# Changes at a nanobody interface with an Amycolatopsis PadR protein

The target was the transcription regulator PadR N-terminal domain-containing protein from Amycolatopsis.

Target sequence: MRSTREMHRLTAVFLAGDVEARFRAGDLRSATKVHNRRLYPMLTRLLERGWIVDGCDEPSPDEPSPQPYYVLTDIGRRELNRP

Starting nanobody, numbered sequentially along the chain: QVQLQESGGGLVQPGSSLRLSCAASGFNFGVHSMHWVRQAPGKGPEWVSIINGNGGYTNYATSVKGRFSISRDNPSKTLYLQMNSLRPEDSAVYYCARFHPGGSLEALFNGDFAYRGQGTQVTVSS

This is the structural model for those sequences.
């Protein structure tokens, strides 16, 4: 039941965003309180369903590594809003 | 088992073009963003480009914008990098990569949160 509650918390964050809202893993971790070991498999599952897609911001002097972000797809928004 | 294999590198003159390929297997290629990363001798790794799973989003490092083009063919599980107007500073080993969420450039070489192939050497010299 913890994984179901955690998934509901994660998908609620995505649903609360505007269309095209971009979420970084750190933002999702902070908003859901889910540790990376559990968060990353959950994100992978949503990617595999086609409910989210990812992108990446260009590295900068302050952030030298690629900065992945996630966006809820139209399919994902529709499925998560299904009664 | 995730497997990535780069090819298409070579020795070319400045101004030349090359097309790199990356054959992927062992994972659902079409839903994962893919990246190109390069590393020149004696330098840290440099992120080059991303394409998302369906190909609708691409982005590039400033140093290659307008010269390089990333693409993918999901049915054949192949990632590409078209490199035009090559310069000596583009000389490097080029890797295709899949990052885990929260992965980093260091993880490609030192960590558990990214996958890469063996790399393909690109050398641009007169």
């Amino acid at each position: 039941m913890r994984s179901t509650r955690e998934m509901h918390r994660l998908t609620a964050v995505f649903l609360a965003g505007d269309v095209e809202a971009r979420f970084r893993a750190g933002d999702l971790r902070s908003a859901t309180k889910v540790h990376n070991r559990r968060l990353y498999p959950m994100l992978t599952r949503l990617l595999e369903r086609g409910w989210i897609v990812d992108g990446c911001d260009e590295p900068s002097p302050d952030e030298p590594s690629p900065q992945p972000y996630y966006v809820l797809t139209d399919i994902g928004r529709r499925e998560l809003n299904r009664p | 088992q995730v497997q990535l294999q780069e090819s298409g590198g070579g020795l070319v003159q400045p101004g030349s073009s090359l097309r790199l390929s990356c054959a992927a297997s062992g994972f659902n290629f079409g839903v994962h963003s893919m990246h190109w990363v390069r590393q020149a001798p004696g330098k840290g790794p440099e992120w080059v480009s991303i394409i998302n799973g369906n190909g609708g989003y691409t982005n590039y490092a400033t140093s290659v914008k307008g010269r390089f083009s990333i693409s993918r063919d999901n049915p054949s599980k192949t990632l590409y990098l078209q490199m035009n107007s090559l310069r000596p500073e583009d000389s490097a080993v080029y890797y295709c990569a899949r990052f885990h969420p929260g992965g980093s450039l260091e993880a490609l070489f030192n960590g558990d949160f990214a996958y890469r192939g063996q790399g393909t050497q690109v050398t641009v010299s007169s």

All structures and binding effects described here were predicted by computation, not measured.

## The CDR loops along the target's helices and strands

The first candidate carried Tyr57→Val + Ser104→Tyr. Binder Tyr57 had rested against target Gly55 and Tyr69, hydrogen-bonding to Tyr69 and the Cys56 backbone, while binder Ser104 grazed target Ser65. Predicted binding was essentially unchanged, and the starting design remained the incumbent. Val57 retained only the Gly55 contact and Tyr104 found no stable partner, suggesting that the hydrogen bonds of Tyr57 were dispensable.

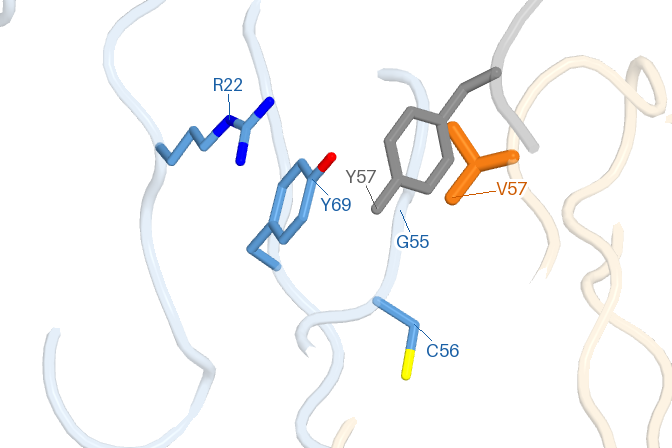
Tyr57→Val, with the old side chain gray, the new one orange, and target Arg22, Gly55, Cys56 and Tyr69 blue. Each close-up shows one of several predicted models, with close polar atoms joined by dashes; only those that persist from model to model count as bonds in the text.

Val31→Trp + Asn59→His + Leu105→Phe altered all three CDRs. Val31 had leaned on target Leu47 and Glu48, Asn59 had hydrogen-bonded to the target's Cys56 backbone, and Leu105 had met target Pro66. This candidate was predicted to bind more weakly. It could not be placed reliably, perhaps because the larger rings crowded the interface.

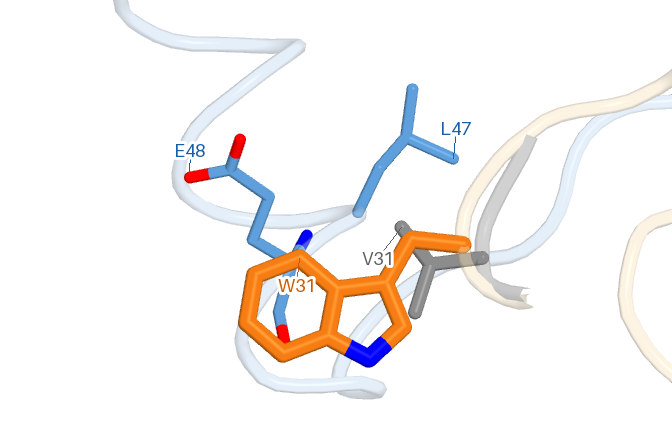
Val31→Trp laid onto the incumbent's pose, beside target Leu47 and Glu48.

Val31→Trp + Leu105→His again replaced the residues facing target Leu47, Glu48 and Pro66. The pair was predicted to impair binding. No dependable pose emerged even with binder Asn59 intact, so at least one of these rings seemed poorly accommodated.

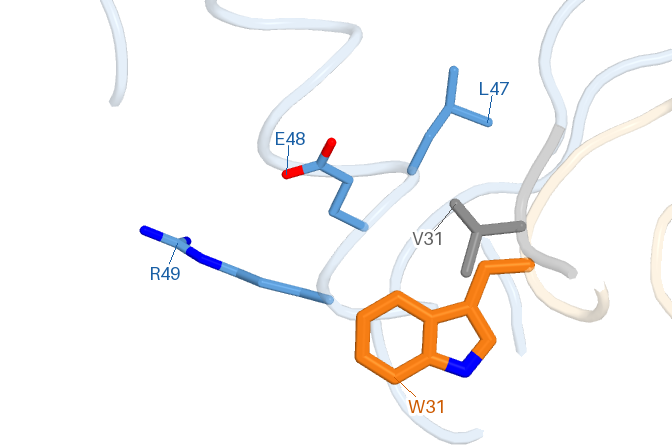
Val31→Trp beside target Leu47, Glu48 and Arg49.

Ser104→Thr added a methyl group to a CDR3 residue that only brushed target Ser65. It had no appreciable effect on predicted binding. Thr104 settled against Ser65, but binder Ser33 lost its hydrogen bond to the target's Asp54 backbone, possibly offsetting the gain.

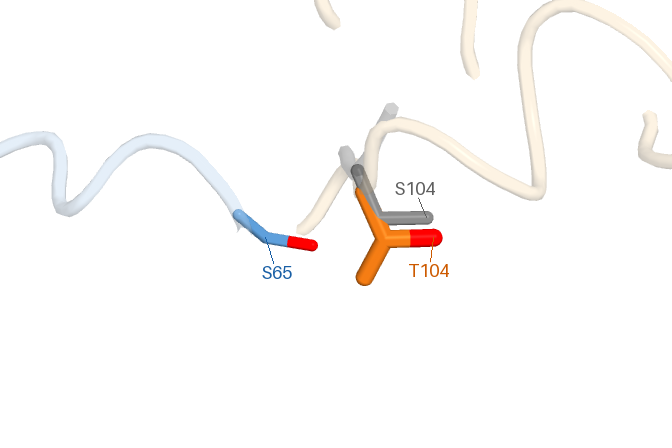
Ser104→Thr next to target Ser65.

In Ile50→Leu + Phe99→Asp + Leu105→Tyr, the original Ile50 had covered target Gly55 and Cys56, while Leu105 and, faintly, Phe99 touched target Pro66. Weaker binding was predicted. The complex was too uncertain to interpret, although a carboxylate beside a nonpolar proline may have been costly.

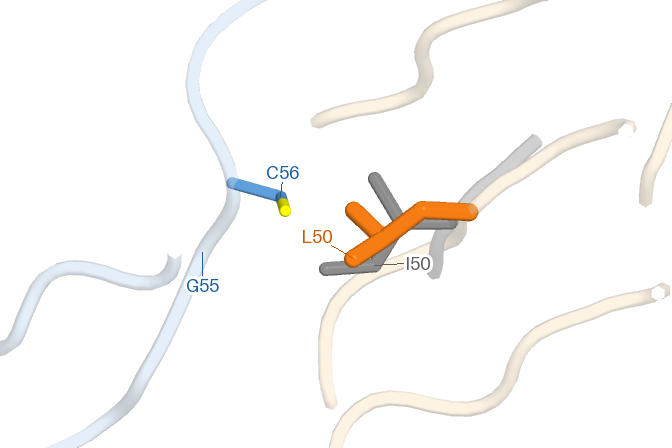
Ile50→Leu opposite target Gly55 and Cys56.

Next came Ser33→Ala + Gly102→Leu + Ser104→Gly. Ser33 in CDR1 had hydrogen-bonded to the side chain and backbone of target Asp54. Gly102 had skimmed target Ala25, Tyr40, Pro68 and Tyr70, and Ser104 lay near target Ser65. Predicted binding stayed level. Ala33 bonded to Asp54 through its own backbone, while Leu102 reached target Ala25 and Asn36 and made a backbone hydrogen bond to Tyr40. These contacts may have compensated for the lost hydroxyl at position 33.

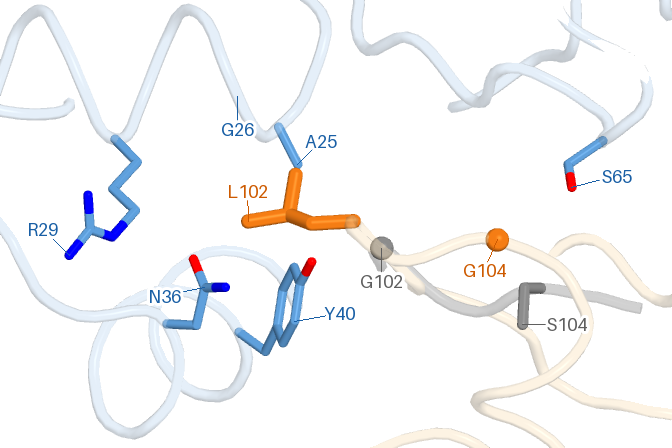
Gly102→Leu + Ser104→Gly among target Ala25, Asn36, Tyr40 and Ser65.

Ile50→Leu + Pro101→Arg + Leu105→Tyr revisited the residues facing target Gly55, Cys56 and Pro66. It also replaced Pro101, which had nestled among target Tyr40, Leu43 and Tyr70, its backbone hydrogen-bonded to Tyr40. The combination was predicted to impair binding and gave no trustworthy pose. A flexible, charged arginine plausibly suited that largely nonpolar patch poorly, but its effect was not isolated.

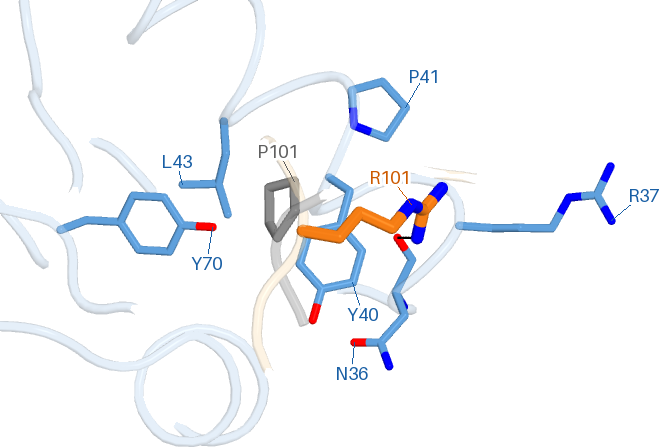
Pro101→Arg near target Arg37, Tyr40, Leu43 and Tyr70.

Within CDR1, Val31→Tyr + Ser33→Asn enlarged the residue lying on target Leu47 and Glu48 and the one bonded to target Asp54. The nanobody was predicted to bind more weakly. Its placement was unresolved, and either side chain may have lacked room.

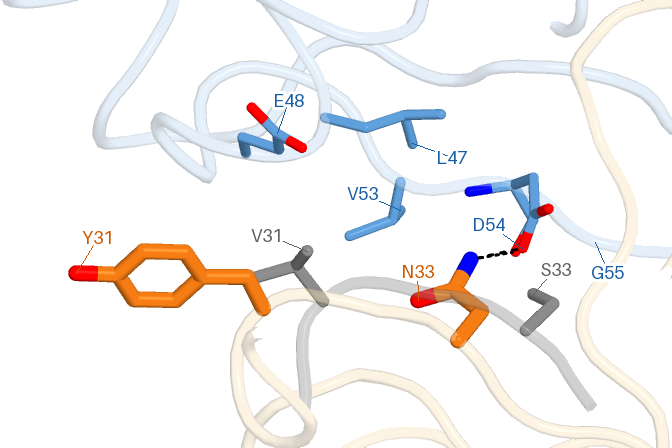
Val31→Tyr + Ser33→Asn with target Leu47, Glu48 and Asp54.

Val31→Leu + Glu106→Thr changed the same neighbor of target Leu47 and Glu48, plus a CDR3 residue just within reach of target Ser65. The computed outcome was neutral. Neither new residue held a lasting contact, while binder Pro101 gained one with target Thr44, so the valine's packing appeared replaceable.

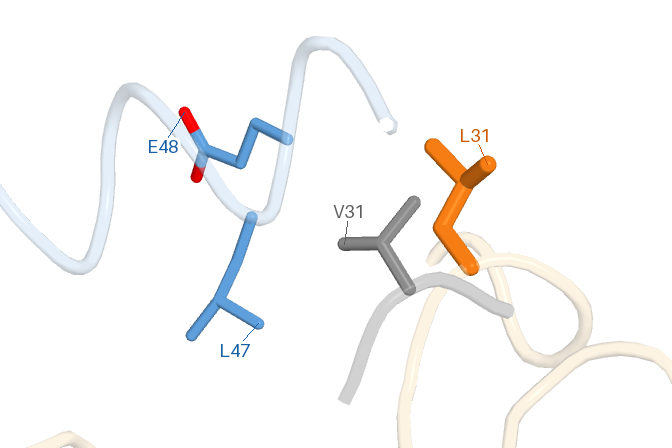
Val31→Leu beside target Leu47 and Glu48.

His32→Asn + Ile50→Asp + Tyr57→Trp followed. His32 had lightly touched target Thr44 and Glu48, whereas Ile50 and Tyr57 together covered target Gly55, Cys56 and Tyr69. These changes were predicted to impair binding. With no reliable structure, the cost of burying Asp50 against the target strand was only one possible explanation.

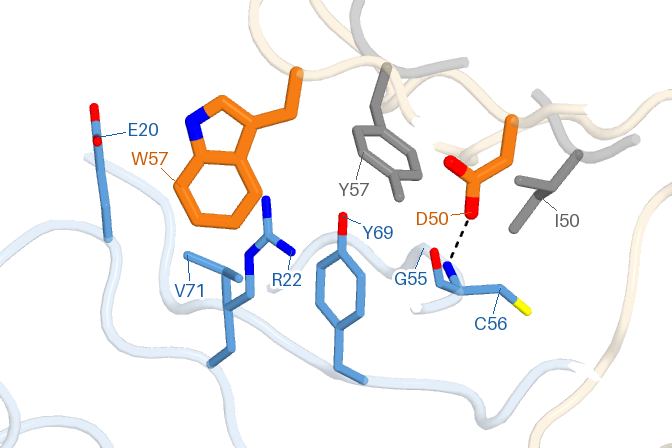
Ile50→Asp + Tyr57→Trp facing target Gly55, Cys56 and Tyr69.

## Around target Asp54, Cys56 and Pro66

Asn52→Lys replaced a CDR2 residue in marginal contact with target Val53 and Asp54. This candidate was predicted to bind far more tightly and became the incumbent. Lys52 itself only grazed target Asp54 and Gly55, but the nanobody shifted. Binder His32 gained a hydrogen bond to target Glu48, and binder His100 met target Tyr40. Binder Ser33 now bonded to Asp54 through its own backbone, giving up its bond to the Asp54 backbone. Attraction between lysine and aspartate may have favored this arrangement, although no salt bridge appeared between them.

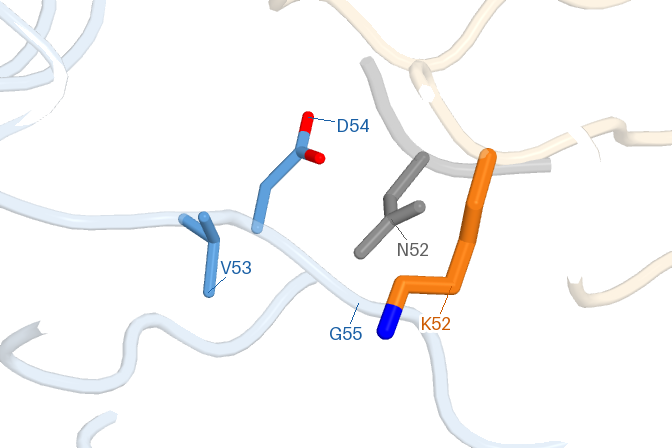
Asn52→Lys beside target Val53, Asp54 and Gly55.

On the Lys52 background, Ser33→Tyr replaced the serine hydrogen-bonded to target Asp54. It was predicted to impair binding severely, and no convincing pose remained. Given the earlier tolerance of alanine, this close approach to the strand probably required a small residue.

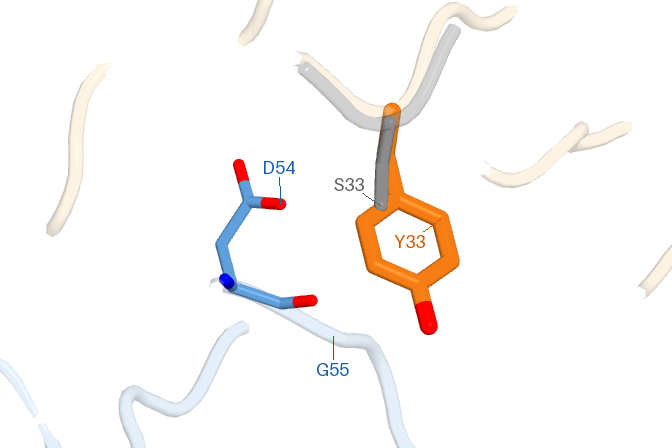
Ser33→Tyr opposite target Asp54 and Gly55.

Ser33→Lys + Tyr57→Phe changed the same partner of target Asp54, along with a tyrosine that now only skirted target Cys56 and Glu58. Much weaker binding was predicted, with no well-defined complex. Lysine's length may have outweighed its complementary charge, though Phe57 could also have contributed.

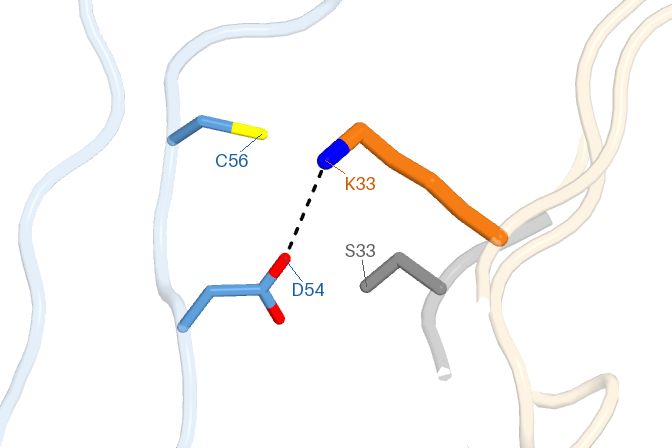
Ser33→Lys near target Asp54 and Cys56.

Ile50→Val + Glu106→Trp shortened the residue resting on target Cys56 and replaced a glutamate that had no persistent target contact. The pair was predicted to improve binding, and both changes joined Lys52 in the incumbent. Val50 only brushed target Cys56 and Pro66, and Trp106 had no steady partner, so the contacts did not explain the gain.

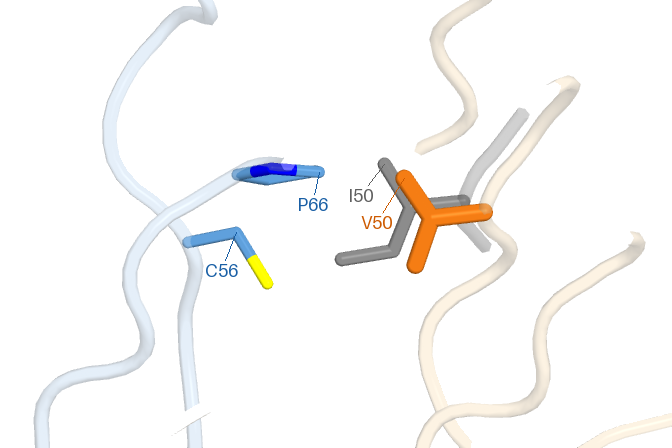
Ile50→Val with target Cys56 and Pro66.

Val50→Ile + Phe99→Gly + Leu105→Phe altered residues with only glancing contacts: Val50 with target Cys56 and Pro66, the others with target Ser65. The candidate was predicted to bind far more weakly and could not be positioned with confidence. Since earlier incumbents had accommodated Ile50, disruption of CDR3 seemed the likelier cause.

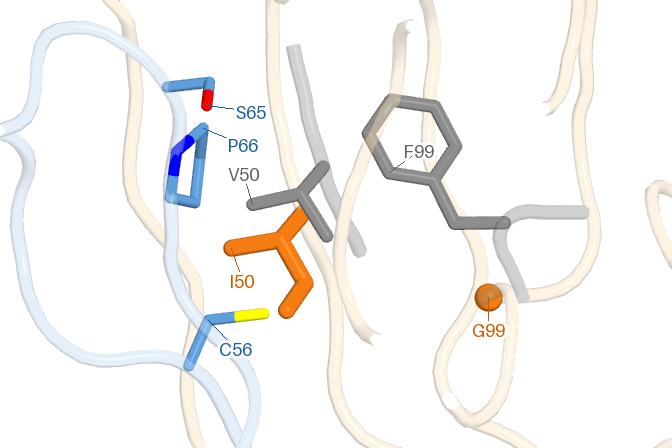
Val50→Ile + Phe99→Gly near target Cys56, Ser65 and Pro66.

## Binder position 32 and the helix bearing target Glu48

His32→Phe + Lys52→Asn replaced a histidine that lay against target Leu47 and Glu48, hydrogen-bonding to the latter, and the lysine bordering target Asp54. Together they were predicted to impair binding greatly. Phe32 contacted target Thr44, Leu47 and Glu48 without the hydrogen bond, and binder Trp47 and Gly103 lost contact with target Ser65. Removing the previously beneficial lysine was a plausible cause.

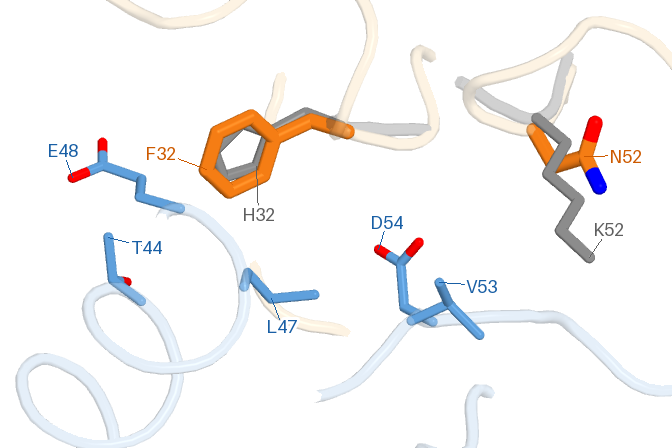
His32→Phe + Lys52→Asn with target Thr44, Leu47, Glu48 and Asp54.

His32→Phe + His100→Ser paired the same helix-facing change with replacement of the CDR3 ring resting on target Tyr40. Predicted binding was again much weaker. The nanobody moved, with Phe32 still on target Leu47 and Glu48 but Ser100 merely grazing target Thr44. Loss of ring packing against Tyr40 may have been responsible.

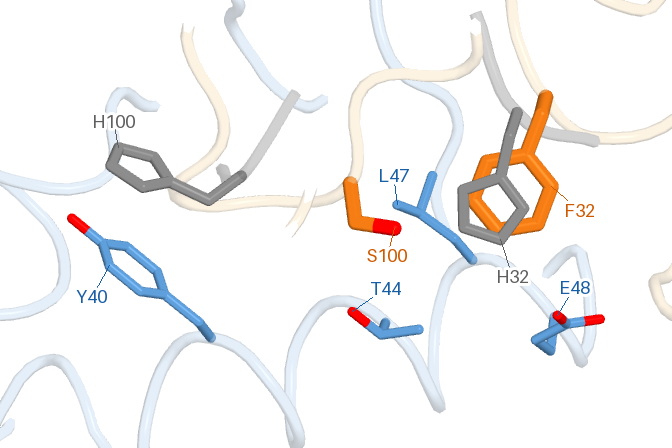
His32→Phe + His100→Ser along target Tyr40, Thr44, Leu47 and Glu48.

His32→Phe + Val50→Ile + Lys52→Ser changed the histidine bonded to target Glu48 and the residues loosely adjoining target Cys56, Pro66 and Asp54. This nanobody was predicted to bind far more weakly. In a displaced pose, Phe32 met target Thr44 and Leu47, Ile50 covered target Gly55 and Cys56, and Ser52 stayed near Asp54. Binder Ser33 lost its backbone hydrogen bond to Asp54, consistent with Lys52 having helped to set the orientation.

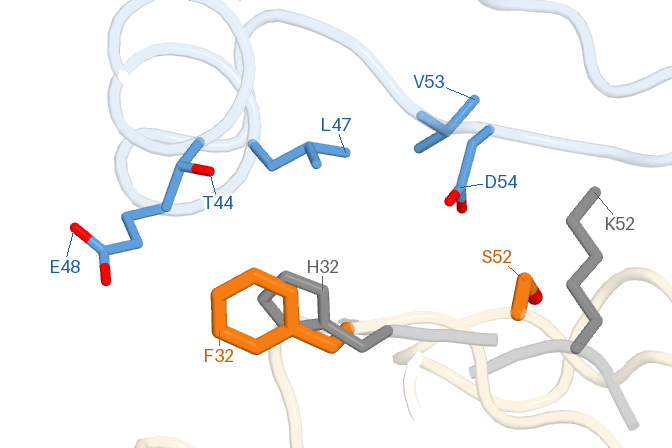
His32→Phe + Lys52→Ser near target Thr44, Leu47, Glu48 and Asp54.

His32→Phe + Tyr57→Ile + Phe99→Leu replaced that same histidine, the tyrosine skirting target Cys56 and Glu58, and the phenylalanine brushing target Ser65. The combination was predicted to improve binding and became the incumbent. Phe32 lay on target Leu47 and Glu48, Ile57 had no stable contact, and Leu99 fitted against target Pro66. Elsewhere, binder Lys52 hydrogen-bonded to target Tyr69, binder His35 met target Cys56, and binder Lys65 formed a salt bridge with target Glu58. These gains may have outweighed losses such as the Glu48 hydrogen bond, but no single change could be credited. The result also suggested that Phe32 alone had not caused the preceding declines.

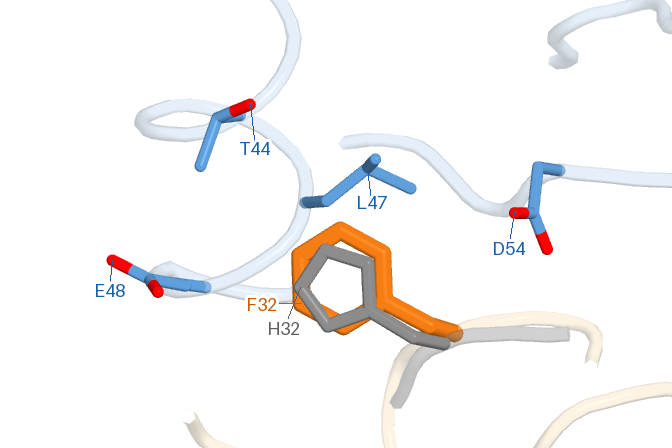
His32→Phe beside target Thr44, Leu47, Glu48 and Asp54.

## The whole interface

The best design carried His32→Phe + Ile50→Val + Asn52→Lys + Tyr57→Ile + Phe99→Leu + Glu106→Trp. It was predicted to bind far more tightly than the starting nanobody, with a confidently modelled interface.

Final sequence: QVQLQESGGGLVQPGSSLRLSCAASGFNFGVFSMHWVRQAPGKGPEWVSVIKGNGGITNYATSVKGRFSISRDNPSKTLYLQMNSLRPEDSAVYYCARLHPGGSLWALFNGDFAYRGQGTQVTVSS

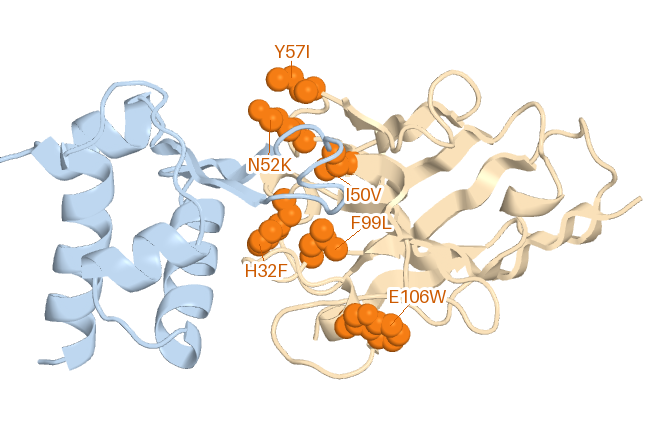
The final complex, with the target pale blue, the binder pale orange and side chains that differ from the start as orange spheres.

At the target's strands, the predictions favored lysine at binder position 52, the only change beneficial in isolation, and a small residue at 33 hydrogen-bonded to target Asp54. Binder His35 and a compact, nonpolar Val50 covered target Cys56.

On the helices, the favored design placed binder Val31 and Phe32 at the target's Leu47–Glu48 patch, and the rings of binder His100, Pro101 and Phe113 around target Tyr40. In the target's loop, Pro66 was met by hydrophobic binder Trp47, Leu99 and Leu105, and Glu58 by positively charged binder Lys65. Binder positions 57, 104 and 106 tolerated varied side chains.

The predictions most clearly disfavored bulk at binder position 33 and loss of Lys52. On evidence from combined changes only, they also argued against aromatic rings at 31 or 105, aspartate or leucine at 50, aspartate or glycine at 99, serine at 100 and arginine at 101.